The target is the bacterial cation tolerance protein CutA.

Target sequence: MDLLAVFTTVANQGQADALARAAVEQRLAACVQTEAVRSTYRWHDEVTCEPEVRLMFKTSRARYPALEVLLLEQHPYELPAVFALPVVGATPEYLAWLRESLSA

Starting nanobody (numbered sequentially, not by an antibody scheme): EVQLVESGGGVVQPGRSLRLSCAASGFTLSSYAISWVRQAPGKGLEWIGDILRTGSTLYNPSLKSLVTISRDDSTNTLYLQMNSLRAEDTAIYYCAKYPPGPSPLYDLWGKGTLVTVSS

Predicted complex (target, then binder):
């Protein structure tokens, strides 16, 4: 299975929409889903909790390096979270659609 | 003193263009990602776009064809070019700086510059 779920977070929905659009337009992701999240993390020796928007990109192992470049080039944070999870199973028709979406 | 100062606001007729400036002092603009953000009367903050350390830009998709962000490193100044202005573009316009590290929080805001689009 060469399908990956790739994640990053941004500060607001506008940024999320812009990254999602760029990824799909460049055929680096077949689909991007966004969701409002609250992130708890240590920052300057304090624990803070802030709203963010998480993106999940459905893409292939072949496209991942180019997707990673897009995300790092367009991400507003100095140290963005960008990571991928392997998808262990998917329906054949969905996989066919995904491959067509990622093809020029 | 570390600060961002917006300028170039004013009253402008619909359909016209306007260029806003954001001058930085006390730090180098190109070392950080900077956003343009606006707040219309009685509304919440709306993100317009970012310029990254590399000079790459990212825009709110609803505004992408109407705005351009640029940076002049020699004058340490950021610009927002707005075209085809409409009444709904009336707002206070701010520039805001992202901190080092992974935080989504702006650590520095400008005072804002008012743009009024009068029909």
């Amino acid at each position: 299975m060469d399908l990956l779920a790739v994640f990053t977070t941004v500060a607001n929905q506008g940024q999320a929409d812009a990254l999602a659009r760029a990824a799909v337009e460049q055929r680096l992701a077949a689909c991007v889903q966004t969701e409002a999240v609250r992130s708890t993390y240590r920052w300057h020796d304090e624990v803070t909790c802030e709203p963010e928007v998480r993106l999940m990109f459905k893409t292939s192992r072949a496209r991942y390096p180019a997707l990673e470049v897009l995300l790092l080039e367009q991400h507003p944070y100095e140290l963005p979270a960008v990571f991928a999870l392997p998808v262990v199973g998917a329906t054949p028709e969905y996989l066919a659609w995904l491959r067509e979406s990622l093809s020029a | 003193e570390v600060q961002l100062v917006e300028s170039g606001g004013g009253v402008v007729q619909p359909g016209r263009s306007l260029r806003l400036s954001c001058a930085a002092s006390g730090f180098t603009l190109s070392s950080y990602a900077i956003s343009w953000v606006r707040q219309a009367p009685g509304k919440g903050l709306e993100w317009i776009g970012d310029i990254l350390r590399t000079g790459s830009t990212l825009y709110n998709p609803s505004l992408k064809s109407l705005v351009t962000i640029s940076r002049d490193d020699s004058t340490n100044t950021l610009y927002l070019q707005m075209n085809s202005l409409r009444a709904e573009d009336t707002a206070i316009y701010y520039c805001a700086k992202y901190p080092p590290g992974p935080s989504p929080l702006y650590d520095l805001w400008g005072k804002g510059t008012l743009v009024t689009v009068s029909s």

All structures and binding outcomes here are computational predictions, and none has been measured.

Step 1 is Y59K in CDR2, and predicted affinity is essentially unchanged. Tyrosine and lysine both only graze the target's Ala18, so there is probably little to gain here. Elsewhere, binder Arg53 loses its salt bridge to target Glu78 at no evident net cost. The starting design remains the reference, meaning the best design so far, on which each new step is built.

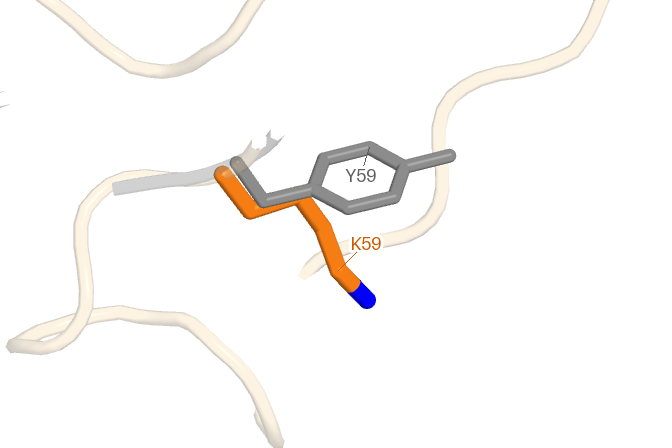
Y59K, with the old side chain in gray and the new one in orange; target residues, blue in close-ups, are too distant to appear here. Only one of the repeated predictions is pictured each time, with dashes for its possible hydrogen bonds; the discussion ignores those that don't recur across predictions.

Step 2, D50V in CDR2, lowers predicted affinity. Binder Asp50 hydrogen-bonds to Gln15 on a target helix, which a valine side chain cannot do. That is a plausible cause, although the mutant cannot be placed reliably on CutA, so its contacts are unknown.

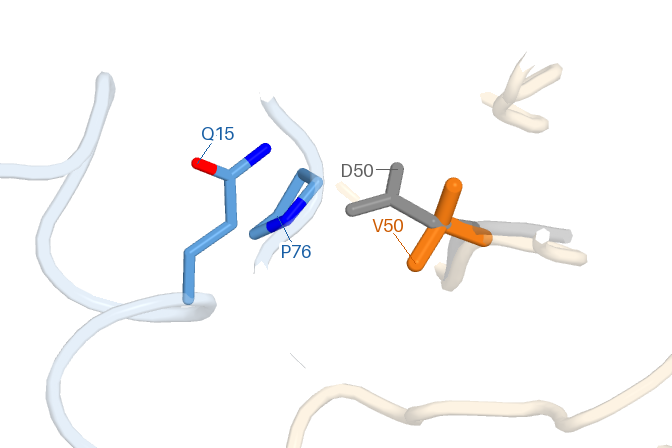
D50V beside target Gln15 and Pro76.

In step 3, Y98K in CDR3 gives lower predicted affinity. The binder's Tyr98 rests its ring against target Ala11, Pro76 and Tyr77 and hydrogen-bonds to target Gln15. There is no dependable model of the lysine complex, but a flexible, charged chain seems a poor substitute for a ring on this largely nonpolar patch.

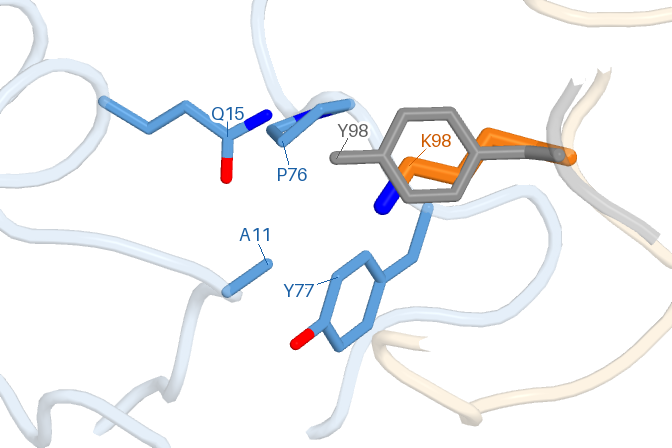
Y98K with target Ala11, Gln15, Pro76 and Tyr77.

Step 4 tries S56H in CDR2, and predicted affinity stays level. Serine only brushes target Glu73 and Gln74, whereas histidine packs against Gln74 and hydrogen-bonds to it. Meanwhile binder Leu58, Pro102 and Pro104 lose their packing with target Leu19, Trp43 and Tyr41, respectively. The gains and losses may cancel, and the mutation is not kept.

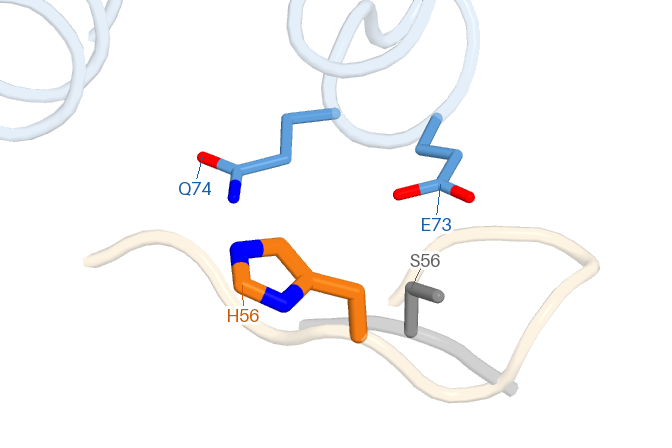
S56H next to target Glu73 and Gln74.

Step 5 combines Y98R+L105F in CDR3, and predicted affinity falls. In the reference, Tyr98 supplies ring packing and the bond to target Gln15, while Leu105 lies against target Glu50. The mutant's binding geometry is uncertain. Losing the tyrosine may be enough, given step 3, but the two effects cannot be separated.

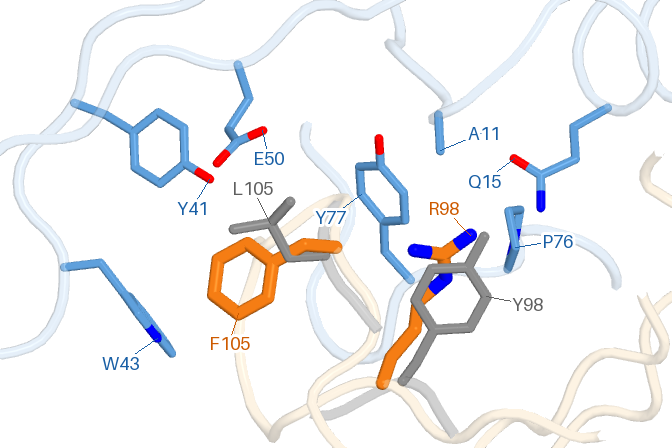
Y98R+L105F among target residues including Gln15, Glu50, Pro76 and Tyr77.

With step 6, L52M in CDR2, predicted affinity is higher. Methionine covers the same target residues as leucine: Gln74, His75 and Pro76, where a helix runs into a loop. Its unbranched, flexible chain may fit that surface more closely. The contacts alone don't explain the gain, since binder Pro99 also stops packing against target Trp43, and binder Ser103 and Pro104 lose their hydrogen bond and packing, respectively, with target Tyr41. This design becomes the reference.

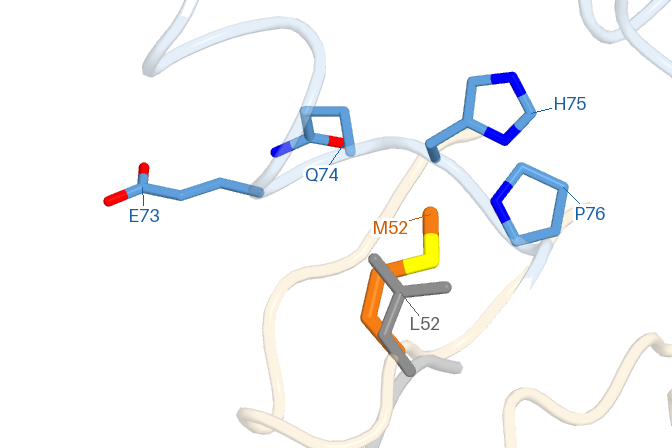
L52M against target Gln74, His75 and Pro76.

Step 7, M52F+P104S, gives much lower predicted affinity. A rigid ring replaces the methionine beside target Gln74, His75 and Pro76, and CDR3 gives up a proline that sits against target Ala11, Glu50, Glu52 and Tyr77. No trustworthy complex emerges. Crowding at position 52, a looser and less well packed CDR3, or both could be responsible.

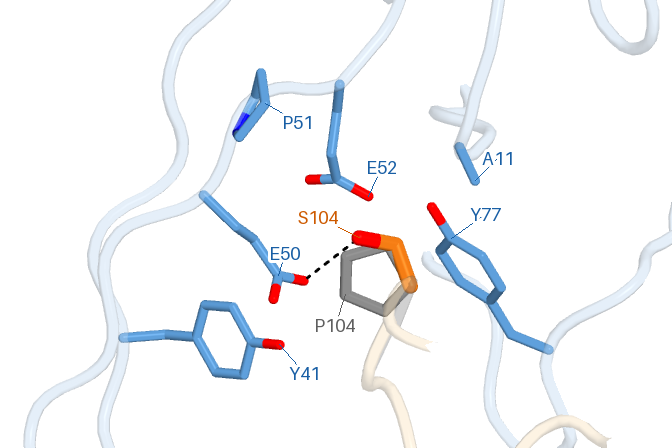
P104S with target Ala11, Glu50, Glu52 and Tyr77 among its neighbors.

Step 8 makes Y98F, and predicted affinity drops. Phenylalanine keeps the packing against target Ala11, Pro76 and Tyr77 but has no hydroxyl to bond with target Gln15. Since that hydroxyl is the only chemical difference, the hydrogen bond appears to matter in its own right. Tyr98 stays.

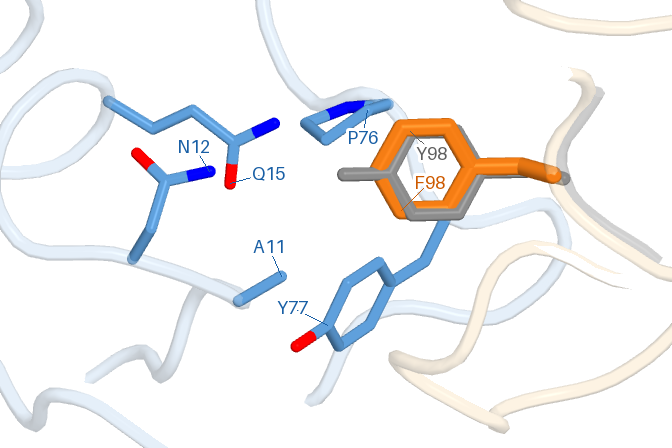
Y98F near target Ala11, Asn12, Gln15, Pro76 and Tyr77.

In step 9, P100D in CDR3 raises predicted affinity. Both proline and aspartate make only glancing contact with target Trp43 and Glu78, so the contacts offer no clear explanation. Removing proline's backbone constraint might let the loop settle more comfortably. The reference now carries L52M+P100D.

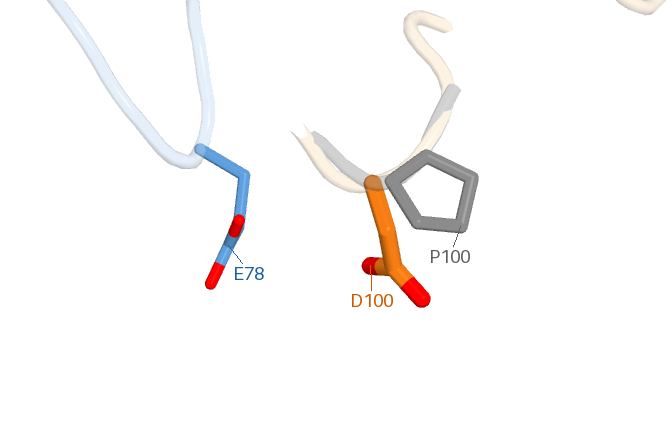
P100D beside target Glu78.

Step 10 is I34M in CDR1, and predicted affinity comes out lower. Neither residue touches CutA consistently, but binder Tyr98 loses its packing against target Ala11. This position usually faces the nanobody's core, so an indirect shift of the binding loops is one possible reading.

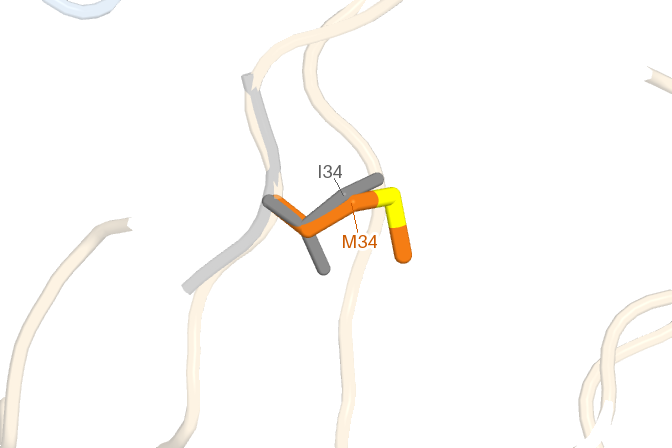
I34M, with no target residue near enough to show.

For step 11, M52L+S103A, predicted affinity is far lower. In the current reference, Met52 lies against target Gln74 and His75, while Ser103 only skims target Tyr41, Trp43 and Tyr77. The mutant's placement is too uncertain to interpret. Returning to leucine presumably surrenders the gain of step 6, and the serine hydroxyl may help shape CDR3, but S103A is not tested alone.

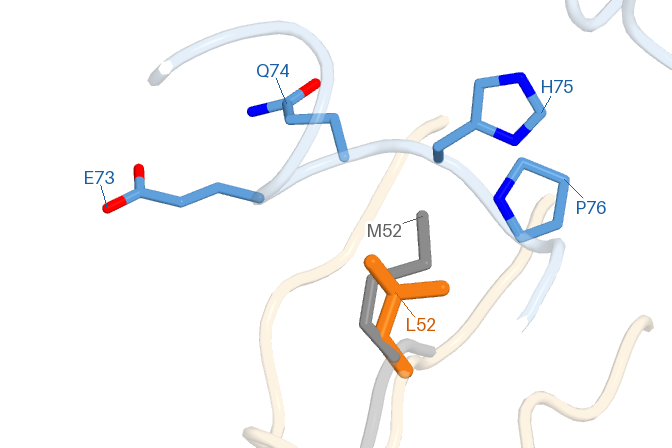
M52L alongside target Gln74, His75 and Pro76.

Step 12 pairs R53Y+L105H, and predicted affinity decreases. Arg53 in CDR2 packs against target Glu78, whereas tyrosine finds no lasting contact. At binder position 105, histidine meets target Glu50 as leucine did. Losing a positive charge beside Glu78 is the more visible explanation, though the histidine could also contribute.

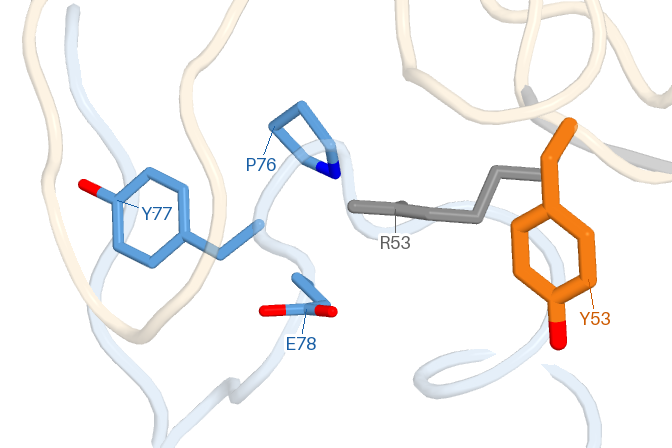
R53Y with target Pro76, Tyr77 and Glu78.

Step 13, G101L in CDR3, sends predicted affinity sharply lower. The glycine backbone hydrogen-bonds to the backbones of target Glu78 and Leu79, and also to the Glu78 side chain. Leucine loses these bonds and leans on target Trp43 instead, while binder Tyr98 stops packing against target Tyr77. Having no side chain probably lets glycine approach closely enough, or bend suitably, for the backbones to pair.

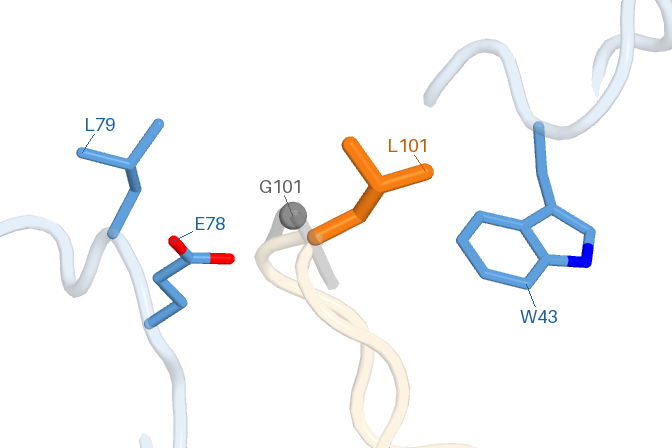
G101L near target Trp43, Glu78 and Leu79.

Step 14 introduces D50L, and predicted affinity is much lower. Like valine, leucine cannot replace the aspartate's hydrogen bond to target Gln15, and again the modelling settles on no convincing arrangement. Together, these mutations suggest that the site needs a polar partner for Gln15.

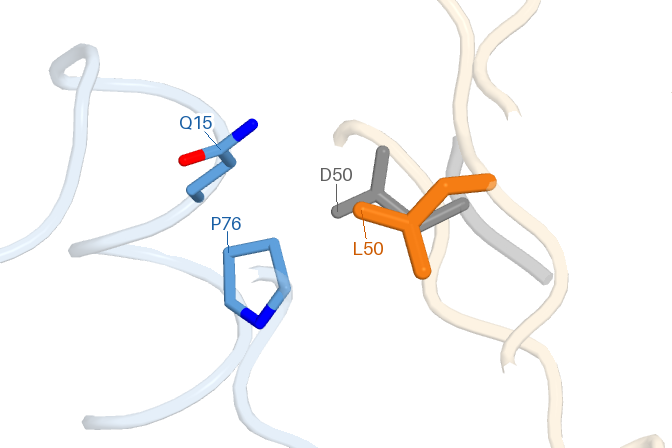
D50L beside target Gln15 and Pro76.

In step 15, Y59I leaves predicted affinity about where it was. Isoleucine, like tyrosine, makes only marginal contact with target Ala18. Aromatic, charged and aliphatic residues have now behaved alike here, as might be expected at the edge of an interface. The reference keeps Tyr59.

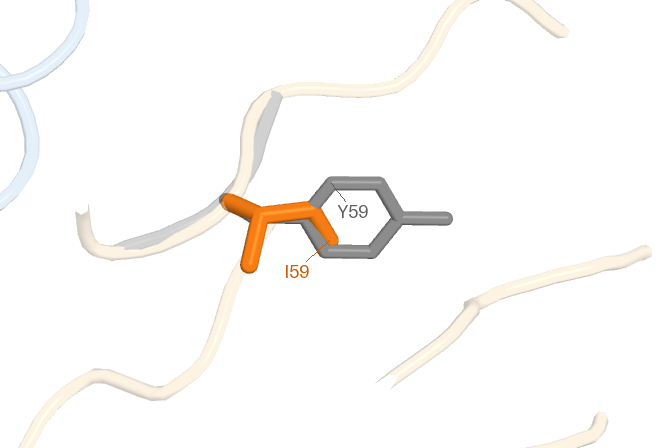
Y59I, with no target residue close enough to draw.

Step 16 makes L29I+P99G, and predicted affinity goes up. Position 29 in CDR1 has no stable target contact before or after, and position 99 in CDR3 merely loses a faint contact with target Glu78. The neighboring binder Asp100, however, now hydrogen-bonds to target Trp43 and His44 and packs against Trp43, while binder Tyr98 loses its packing with target Ala11. Glycine may free the loop to position Asp100, although a contribution from L29I cannot be excluded. Both mutations join the reference.

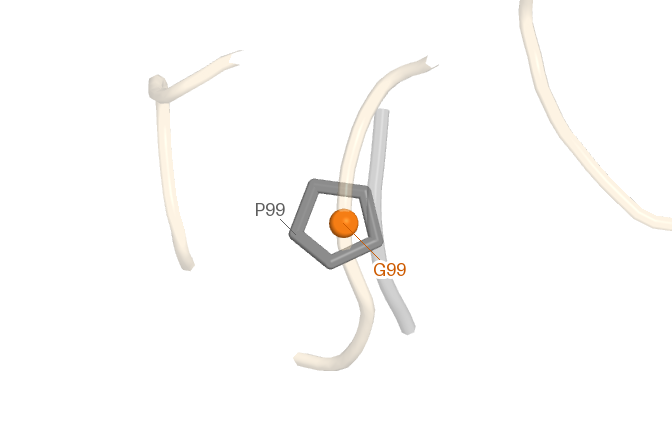
P99G, with no target residue within drawing range.

With step 17, L58F+D100E, predicted affinity falls steeply. Leu58 in CDR2 nestles against target Ala18, Leu19 and Gln74, whereas phenylalanine meets Glu73 and Gln74, leaving the nonpolar pair. Glutamate at binder position 100 loses the bonds to target Trp43 and His44 and lies against the similarly charged target Glu78. Binder Ser103 gains contacts with target Tyr41 and Trp43, but its flanking prolines lose some packing. Either larger side chain may fit poorly, and neither is kept.

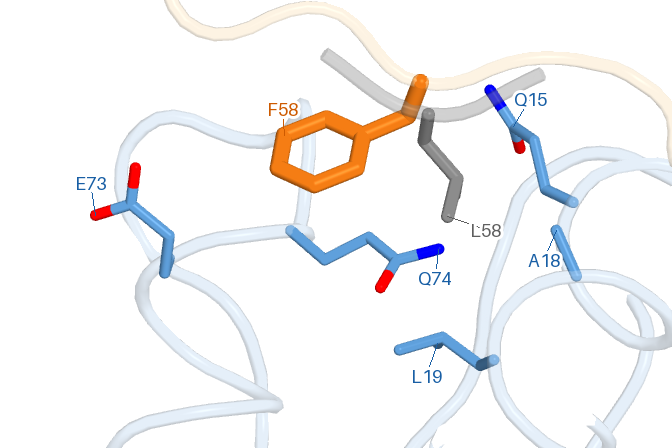
L58F among target Ala18, Leu19, Glu73 and Gln74.

The best design overall comes from step 16 and carries L29I+L52M+P99G+P100D. Its predicted affinity is much higher than that of the starting nanobody, and its interface is modelled with moderate confidence.

Final sequence: EVQLVESGGGVVQPGRSLRLSCAASGFTISSYAISWVRQAPGKGLEWIGDIMRTGSTLYNPSLKSLVTISRDDSTNTLYLQMNSLRAEDTAIYYCAKYGDGPSPLYDLWGKGTLVTVSS

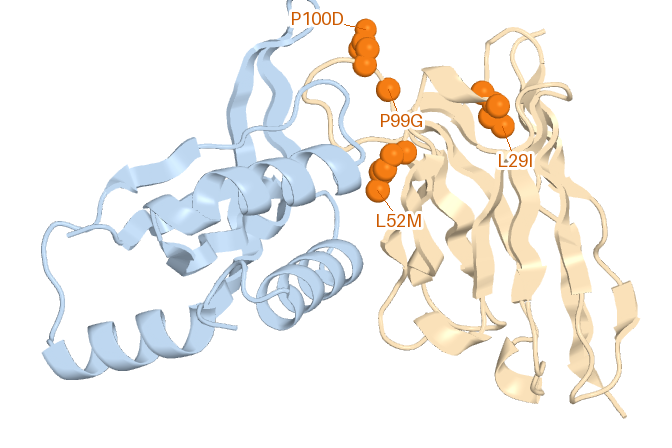
The whole final complex, with CutA in pale blue, the nanobody in pale orange and side chains that differ from the start as orange spheres.

Against CutA, the predictions favor a binder that offers hydrogen-bonding partners to target Gln15, here Asp50 and Tyr98, whose ring also covers target Pro76 and Tyr77. They favor glycine at binder position 101 for backbone pairing with target Glu78 and Leu79, and methionine at 52 along target Gln74 to Pro76. With less direct support, they favor binder Leu58 against target Ala18 and Leu19, binder Arg53 near target Tyr77 and Glu78, and binder Pro104 against the target's strands. Aspartate suits binder position 100, reaching target Trp43 and His44 in the design that also has Gly99 and Ile29.

The predictions argue against aliphatic residues at binder position 50, replacing Tyr98 even with phenylalanine, bulk at 101 and methionine at 34. Position 59 appears tolerant, and an added hydrogen bond, as at 56, need not raise predicted affinity when packing is lost elsewhere.